# Side-chain replacements in a minibinder against a DUF86 protein

The target was a DUF86 domain-containing protein from Cyanobacteriota. Its site was a mostly helical surface, with a hydrophobic patch next to a stretch rich in charged side chains. All structures and binding outcomes described here were computed predictions, not measurements.

Target sequence: MTAIDDFTRLKHIADACQEALDFIKGITRQELENDRMLSLALVKELEIIGEATNHISSELKNRHPDVSWQDMIGMRNRLVHVYFGINYDIVWQTITENLPILLAQINDILKLDFPQNKSL

Starting binder, 91 residues: KGILAPLFEKSDKIVLLSKKQVDYALALLKYIIMIAEDNYGIESEEYKEIYAFFENFKKELEYYDSLGKDMEVDEKTLEGIIYLLENLRPQ

The two are predicted to dock like this:
């Protein structure tokens, strides 16, 4: 058994969601495209979310079918084209429209499935 | 020294990181650490060197913060972080 469990992976997802939302606060779509360190950091936050989601157990995923688990896993292939670079529209849309919903869902899972742990 | 050598190269050029740029760099380093753990394991030389670099980066940040100054970083260090992001991919 690995040392990294579902609780740890969910915390990684929540932390990445929150950090991406914090980075984009007060930022315009154009500023995102014009700041290479910001855009790379945001893409990596989204990759963390996808990787952590891929390692969540099937049992937990089956308990929470309202979460779009497969969309999160496939997201990184849609965010970066190997040859043409970052798709800033998809990055922007994902962070501004999808991450707030995902974060709320992950926080609910942490409360329901791991109630003895202090959630953030 | 393998894939990590760019992190330790020196140049004649220093760049200043704003507070936002420091936050971005920390996020990128945390990601690099996560990938190194998954790819190599926490007992590997690769993971230990990346983690030590991250800790030193934080110590230097604290030093510049104590002086009320923006963090001074060797340009090669930033290039090394980008290099690792491009070459240390999740498997």
């Amino acid at each position: 058994m690995t040392a990294i469990d579902d609780f740890t992976r969910l915390k990684h997802i929540a932390d990445a969601c929150q950090e991406a939302l914090d980075f984009i606060k007060g930022i315009t779509r154009q500023e995102l495209e014009n700041d290479r360190m910001l855009s790379l950091a945001l893409v990596k936050e989204l990759e963390i979310i996808g990787e952590a989601t891929n390692h969540i157990s099937s049992e937990l995923k089956n308990r929470h079918p309202d979460v779009s688990w497969q969309d999160m896993i496939g997201m990184r292939n849609r965010l970066v084209h190997v040859y043409f670079g970052i798709n800033y529209d998809i990055v922007w849309q994902t962070i501004t429209e999808n991450l707030p919903i995902l974060l709320a869902q992950i926080n609910d899972i942490l409360k329901l499935d791991f109630p003895q742990n202090k959630s953030l | 020294k393998g894939i990590l050598a760019p992190l330790f190269e020196k140049s004649d050029k220093i760049v200043l990181l704003s507070k936002k740029q420091v936050d971005y760099a920390l996020a990128l380093l945390k990601y690099i650490i996560m990938i190194a753990e998954d790819n190599y394991g926490i007992e590997s030389e690769e993971y230990k060197e990346i983690y030590a670099f991250f800790e030193n980066f934080k110590k230097e940040l604290e030093y510049y913060d104590s002086l009320g100054k923006d963090m001074e970083v060797d340009e090669k260090t930033l290039e090394g972080i980008i290099y690792l992001l491009e070459n240390l991919r999740p498997q």

The binder's helix 2 lay across target Phe23, Met37, Leu38, Leu40 and Ala41 and continued toward Lys44, Glu47 and Ile48. Its helix 4 met target Arg36, Leu40 and Lys44. Each round made one replacement in the current lead, the best design up to that point, and was compared with it.

## Helix 2 along the target's helices

Round 1 made K30Y, replacing a binder lysine that had no stable contact with the target. The variant ranked lower than the start. It could not be placed reliably on the target, so no contacts were available to explain the loss.

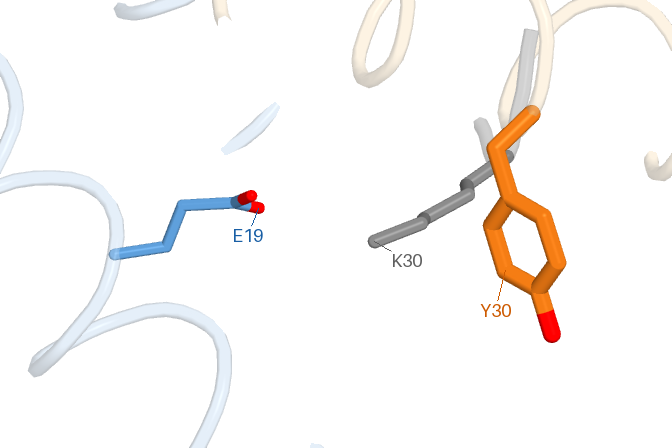
K30Y near target Glu19, with the old side chain in gray, the new one in orange and target residues in blue. Here and below, any dashes link polar atoms that lie close in one sampled model; the description keeps to bonds found in a majority of the models.

In round 2, L28M replaced a leucine that rested on target Leu40 and Ala41. The modelled interaction got stronger, and the variant became the current lead. Met28 touched target Met37 and Ala41, while binder Leu78 reached Met37 and binder Leu85 gained a backbone hydrogen bond to target Lys44. A flexible, unbranched chain probably followed this hydrophobic surface more easily.

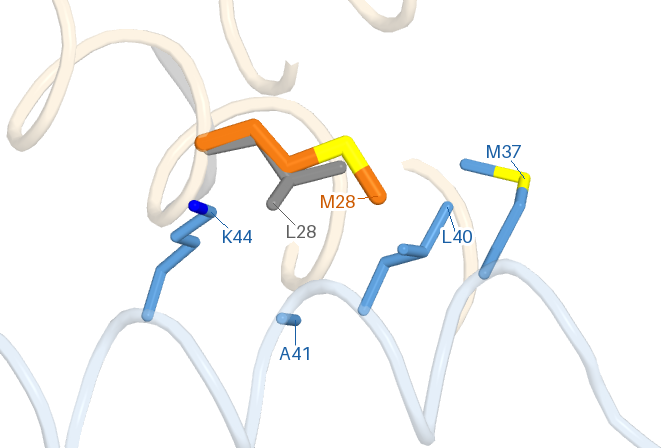
L28M among target Met37, Leu40, Ala41 and Lys44.

Round 3 tested M28V, exchanging the methionine that now lay against target Met37 and Ala41. The result was a large predicted loss. No dependable binding arrangement emerged, but valine, short and branched near the backbone, may have been unable to reach across the patch.

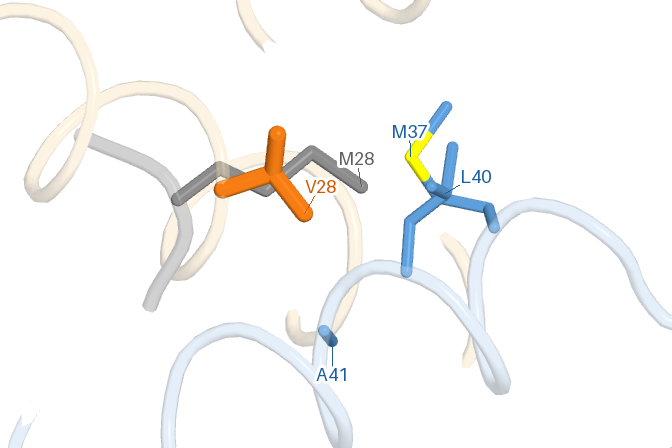
M28V beside target Met37, Leu40 and Ala41.

D38I, in round 4, replaced an aspartate that sat close to the like-charged target Glu51. The calculation favored it, and the current lead became L28M/D38I. Ile38 and binder Met34 both settled against Glu51, and binder Tyr31 regained packing on target Glu47. The likely benefit was trading charge repulsion for contact with the glutamate's carbon chain.

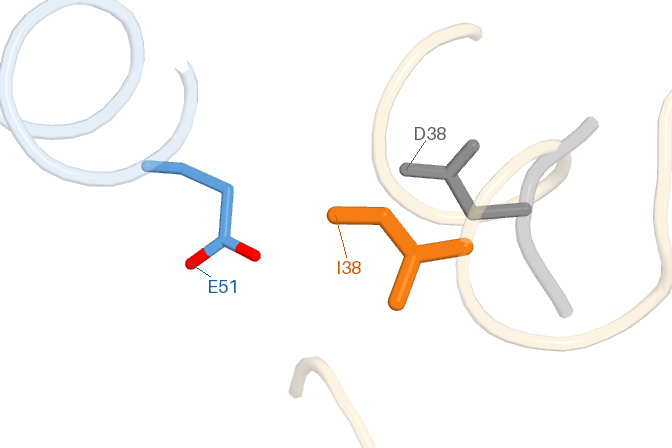
D38I next to target Glu51.

Round 5 introduced Y31E. The tyrosine had lain against target Lys44, Glu47 and Ile48 and hydrogen-bonded to Glu47. This variant ranked far lower. The binder shifted, leaving Glu31 against target Ala41, Lys44, Glu45 and Ile48, with its charge near those of Glu19 and Glu45. Repulsion and the missing ring probably outweighed new contacts, including a hydrogen bond from binder Glu37 to target His12.

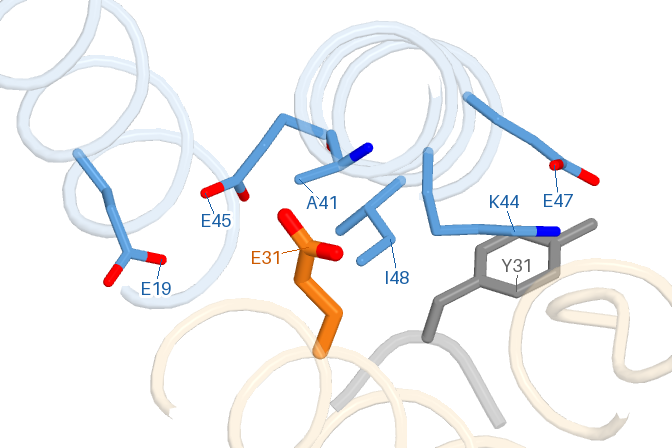
Y31E with target Glu19, Ala41, Lys44, Glu45, Glu47 and Ile48.

Round 6 made K30Y in the current lead, where Lys30 now formed a salt bridge with target Glu19. It was strongly disfavored by the calculation. Tyr30 found no lasting partner, although binder Ile82 picked up target Leu40. Losing the salt bridge plausibly explained why the same replacement cost more here than in round 1.

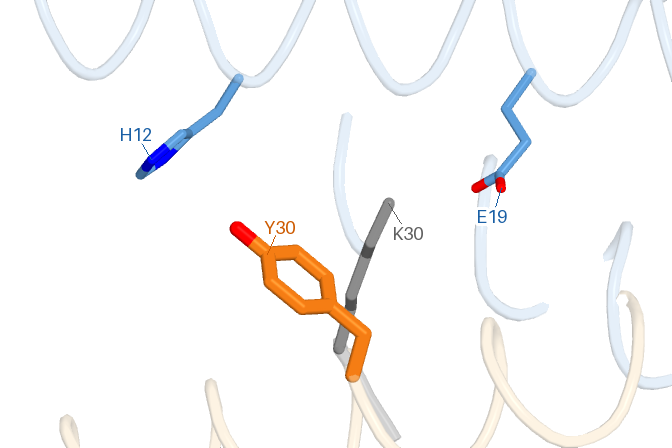
K30Y near target His12 and Glu19.

In round 7, I38H replaced the isoleucine lying against target Glu51. The modelled interaction got weaker. His38 made no persistent contact, and the packing gained by binder Tyr31 and Met34 in round 4 disappeared. This suggested that isoleucine contributed through its aliphatic shape as well as its lack of negative charge.

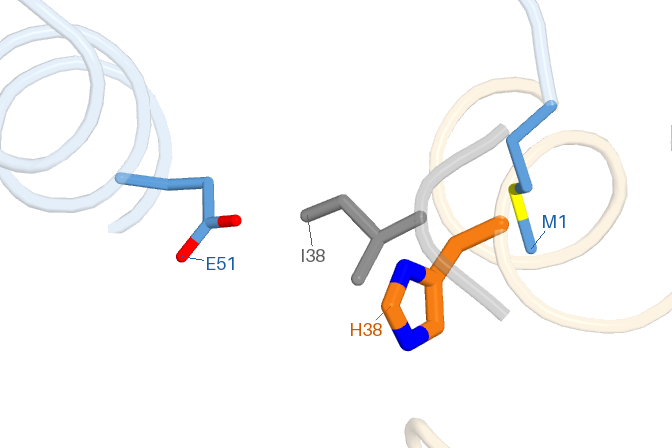
I38H with target Met1 and Glu51.

Round 8 tried M34I at a methionine that spanned target Ile48 and Glu51. The replacement was predicted to destabilize the complex. Ile34 kept Ile48 but touched target His12 instead of Glu51. Binder Pro90 reached Glu51, while binder Tyr24 and Tyr31 lost some packing. The shorter, branched chain seemed to seat the helix less well.

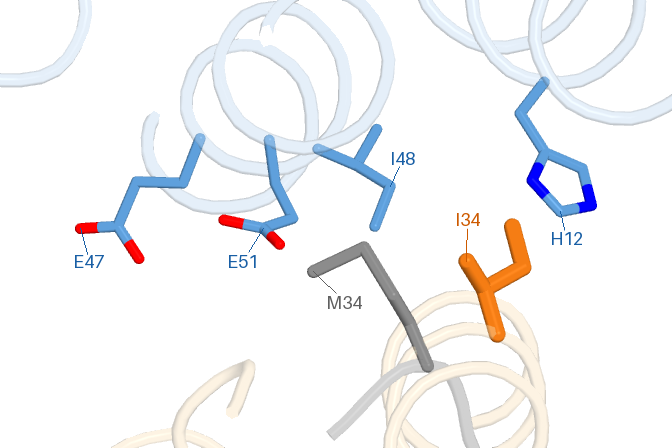
M34I among target His12, Glu47, Ile48 and Glu51.

## The hydrophobic patch and its rim

E86G, in round 9, removed the helix 4 glutamate that paired with target Arg36. A large predicted loss followed. Gly86 had no consistent contact with the target, and the other contacts were unchanged. The lost salt bridge was the likeliest cause, perhaps compounded by glycine's poor helix-forming tendency.

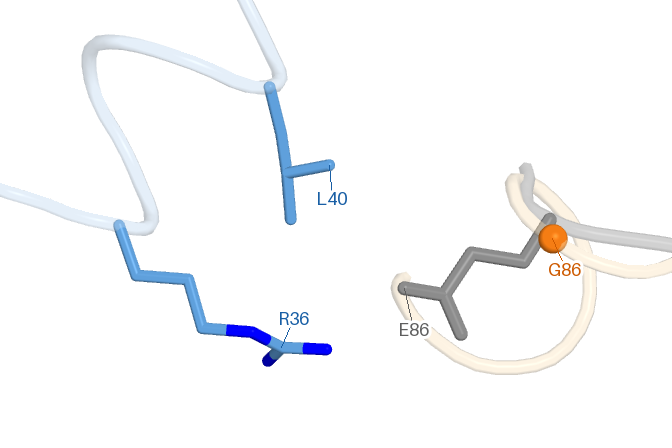
E86G beside target Arg36 and Leu40.

Round 10 made Y24R, replacing a tyrosine that covered target Phe23, Met37, Leu38 and Ala41. The variant ranked far below the current lead, and its position on the target was uncertain. Presumably a charged group was a poor substitute for a broad ring on such a nonpolar surface.

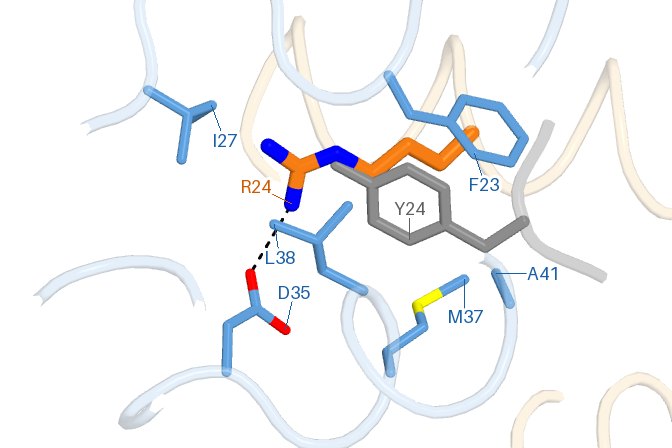
Y24R with target Phe23, Ile27, Asp35, Met37, Leu38 and Ala41.

Round 11 returned to the methionine on target Met37 and Ala41 with M28I. The modelled interaction got much weaker. Ile28 touched only Ala41. Binder Gln21 lost target Met37 and binder Leu85 lost its backbone hydrogen bond, although helix 4 gained contact with target Leu40. Taken with valine, this suggested that branching near the backbone fitted position 28 badly.

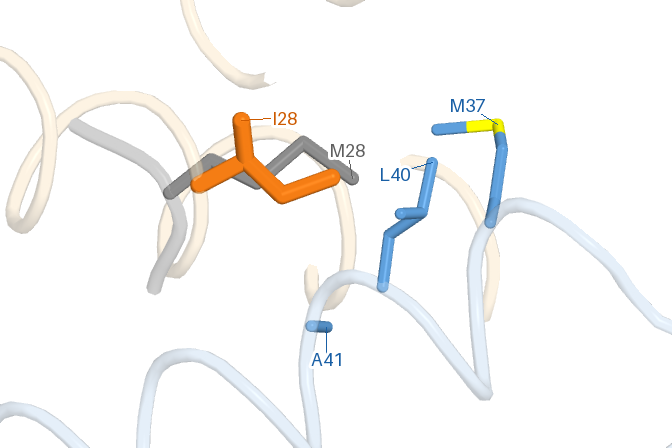
M28I beside target Met37, Leu40 and Ala41.

## The edge near the target's N-terminus

In round 12, E37W replaced a glutamate that leaned on target Ile4. The calculation disfavored the change. Trp37 kept Ile4 and added packing against target Arg9, so the contacts did not account for the result. An acidic residue may simply have suited the neighborhood of that arginine better.

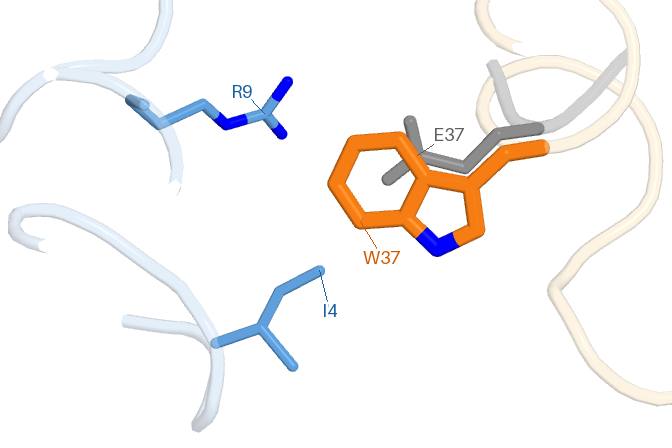
E37W next to target Ile4 and Arg9.

## The surface from target Phe23 to Lys44

Round 13 tested A27K at an alanine that sat against target Phe23. It was predicted to destabilize the complex greatly. The model gave no trustworthy placement, but a long, charged side chain probably could not fit where a methyl group had been.

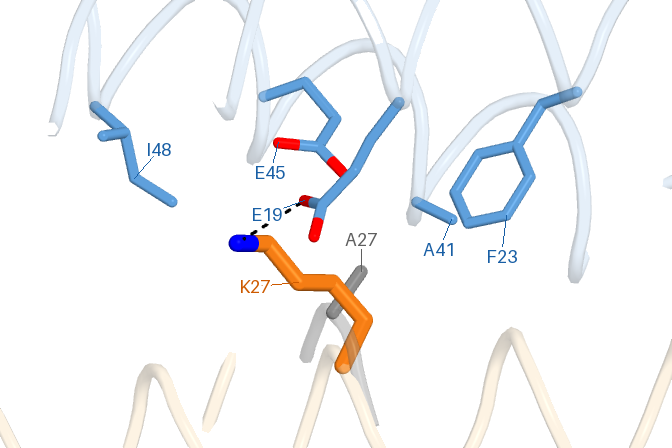
A27K among target Glu19, Phe23, Ala41, Glu45 and Ile48.

L85Y came in round 14. Leu85 had touched target Lys44 and hydrogen-bonded to it through the backbone. The replacement brought a large predicted loss and left the binding geometry unresolved. The aromatic ring may have been too bulky for the space between helix 4 and the target.

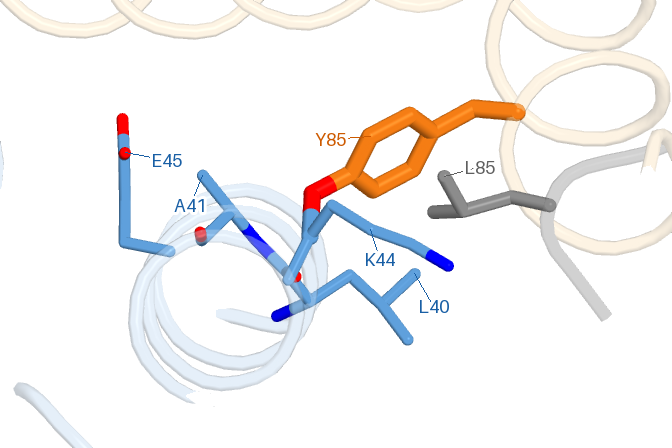
L85Y with target Leu40, Ala41, Lys44 and Glu45.

Round 15 made Y24I, exchanging the ring that lay over target Phe23, Met37, Leu38 and Ala41. The variant ranked lower. Ile24 kept all of these except Ala41, but the binder shifted, and its Gln21, Asp23 and Met28 lost contacts with the patch. Binder Lys20 gained hydrogen bonds to the target backbone at Asp22, Phe23 and Lys25. Isoleucine apparently matched the chemistry better than arginine had, while lacking tyrosine's reach.

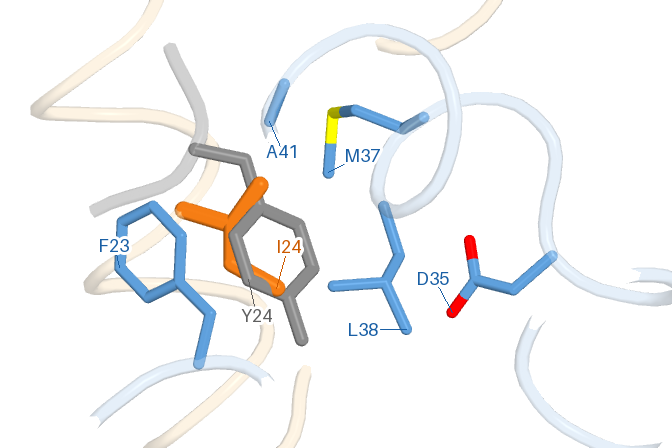
Y24I with target Phe23, Asp35, Met37, Leu38 and Ala41.

## Helix 2 and its adjoining loop

In round 16, M34R replaced the methionine resting on target Ile48 and Glu51. This was a predicted loss. Arg34 ended up near the like-charged target Arg9. Binder Tyr24 lost target Ala41 and binder Ile38 lost Glu51, while binder Leu85 gained target Leu40. Despite the glutamates nearby, repulsion and lost packing probably dominated.

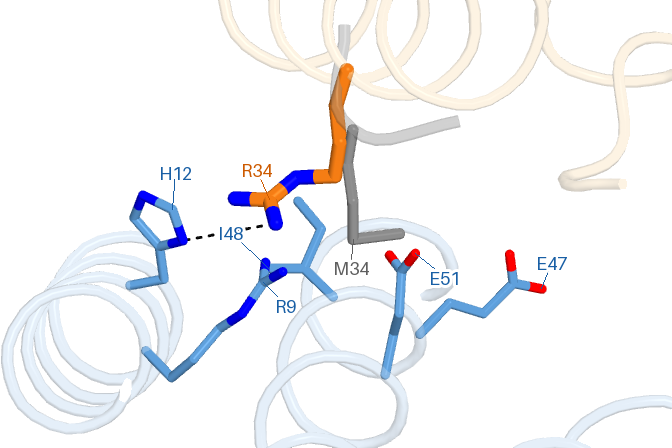
M34R among target Arg9, His12, Glu47, Ile48 and Glu51.

Round 17 tried I42E at a loop residue with no regular target partner. The ranking was essentially unchanged, and the current lead was kept. Glu42 also stayed free of the target, which probably explained the tolerance. Binder Glu37 gained a salt bridge with target Arg9 and binder Pro90 touched target Glu51, without a net predicted benefit.

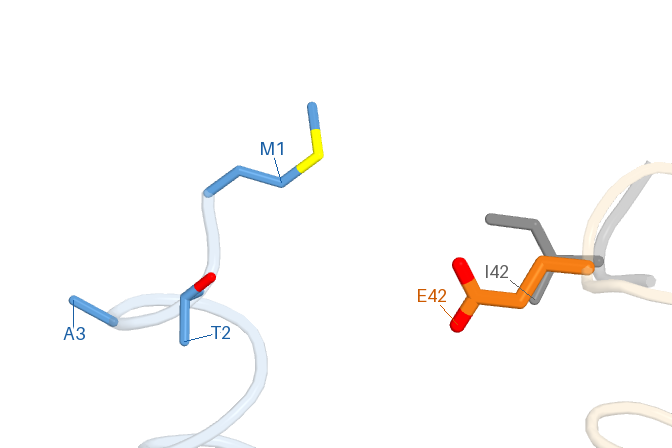
I42E near target Met1, Thr2 and Ala3.

## Around target Lys44

Round 18 made L85A at the leucine that met target Lys44 through packing and a backbone hydrogen bond. The result was a large predicted gain, and the variant became the current lead. Ala85 kept both interactions. Binder Ala27 gained target Glu45, binder Met28 reached target Leu40, and binder Glu37 paired with target Arg9. The order of alanine over leucine over tyrosine suggested that less bulk here let the whole binder settle closer.

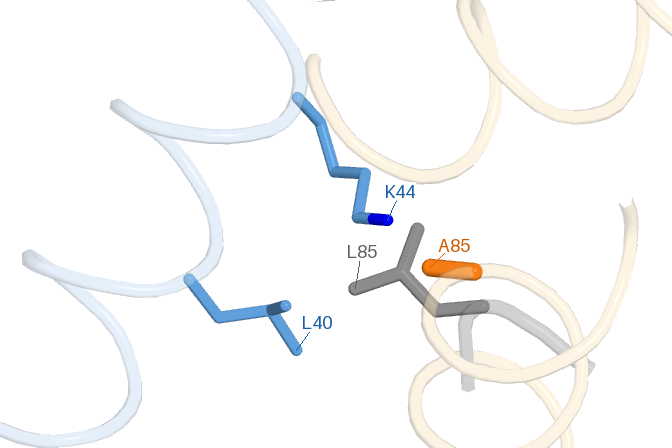
L85A beside target Leu40 and Lys44.

In round 19, Y31W replaced the tyrosine that lay on target Lys44, Glu47 and Ile48 and hydrogen-bonded to Glu47. The variant ranked about level with the current lead and was not carried forward. Trp31 kept the packing without the hydrogen bond, while binder Met34 gained target Ala52 and binder Met28 lost target Ala41. Aromatic coverage therefore seemed more important than the hydroxyl group.

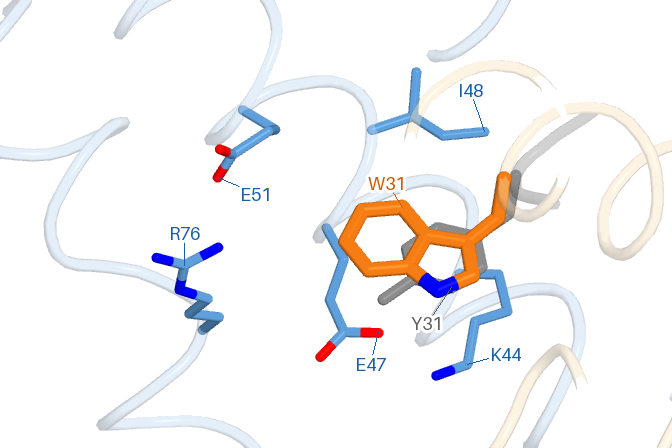
Y31W with target Lys44, Glu47, Ile48, Glu51 and Arg76.

## The interface as a whole

The best design was L28M/D38I/L85A. It ranked far higher than the start, and its interface was predicted with confidence.

Final sequence: KGILAPLFEKSDKIVLLSKKQVDYALAMLKYIIMIAEINYGIESEEYKEIYAFFENFKKELEYYDSLGKDMEVDEKTLEGIIYLAENLRPQ

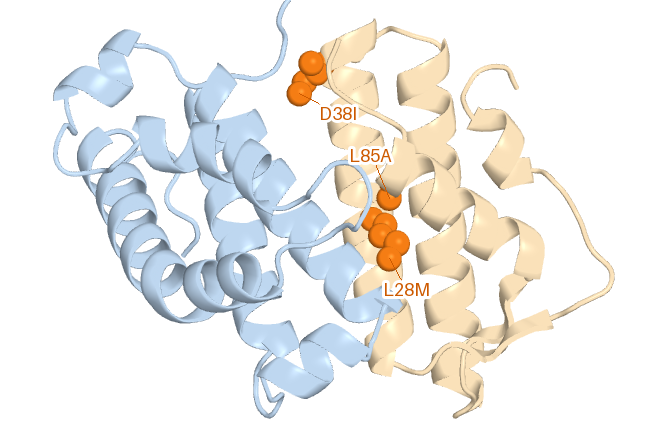
The final complex, with the target in pale blue, the binder in pale orange and the side chains changed by L28M/D38I/L85A as orange spheres.

The predictions favored a binder whose helix 2 covered the target's nonpolar surface. Over target Phe23, Met37, Leu38, Leu40 and Ala41, that meant a broad ring at binder position 24, a small residue at 27 and flexible methionine at 28. Around target Ile48, it meant tyrosine or tryptophan at binder position 31 and methionine at 34. Position 38 did best with isoleucine, which in the final model touched target His55 instead of Glu51. On helix 4, the calculation strongly favored alanine at 85, facing target Lys44.

Complementary charges bordered this packing: binder Lys30 with target Glu19, binder Glu37 with target Arg9, and binder Glu86 with target Arg36. The predictions argued against giving up these charged residues, and against acids at binder positions 31 and 38, long basic side chains at 24, 27 and 34, branching near the backbone at 24, 28 and 34, and bulk at 85.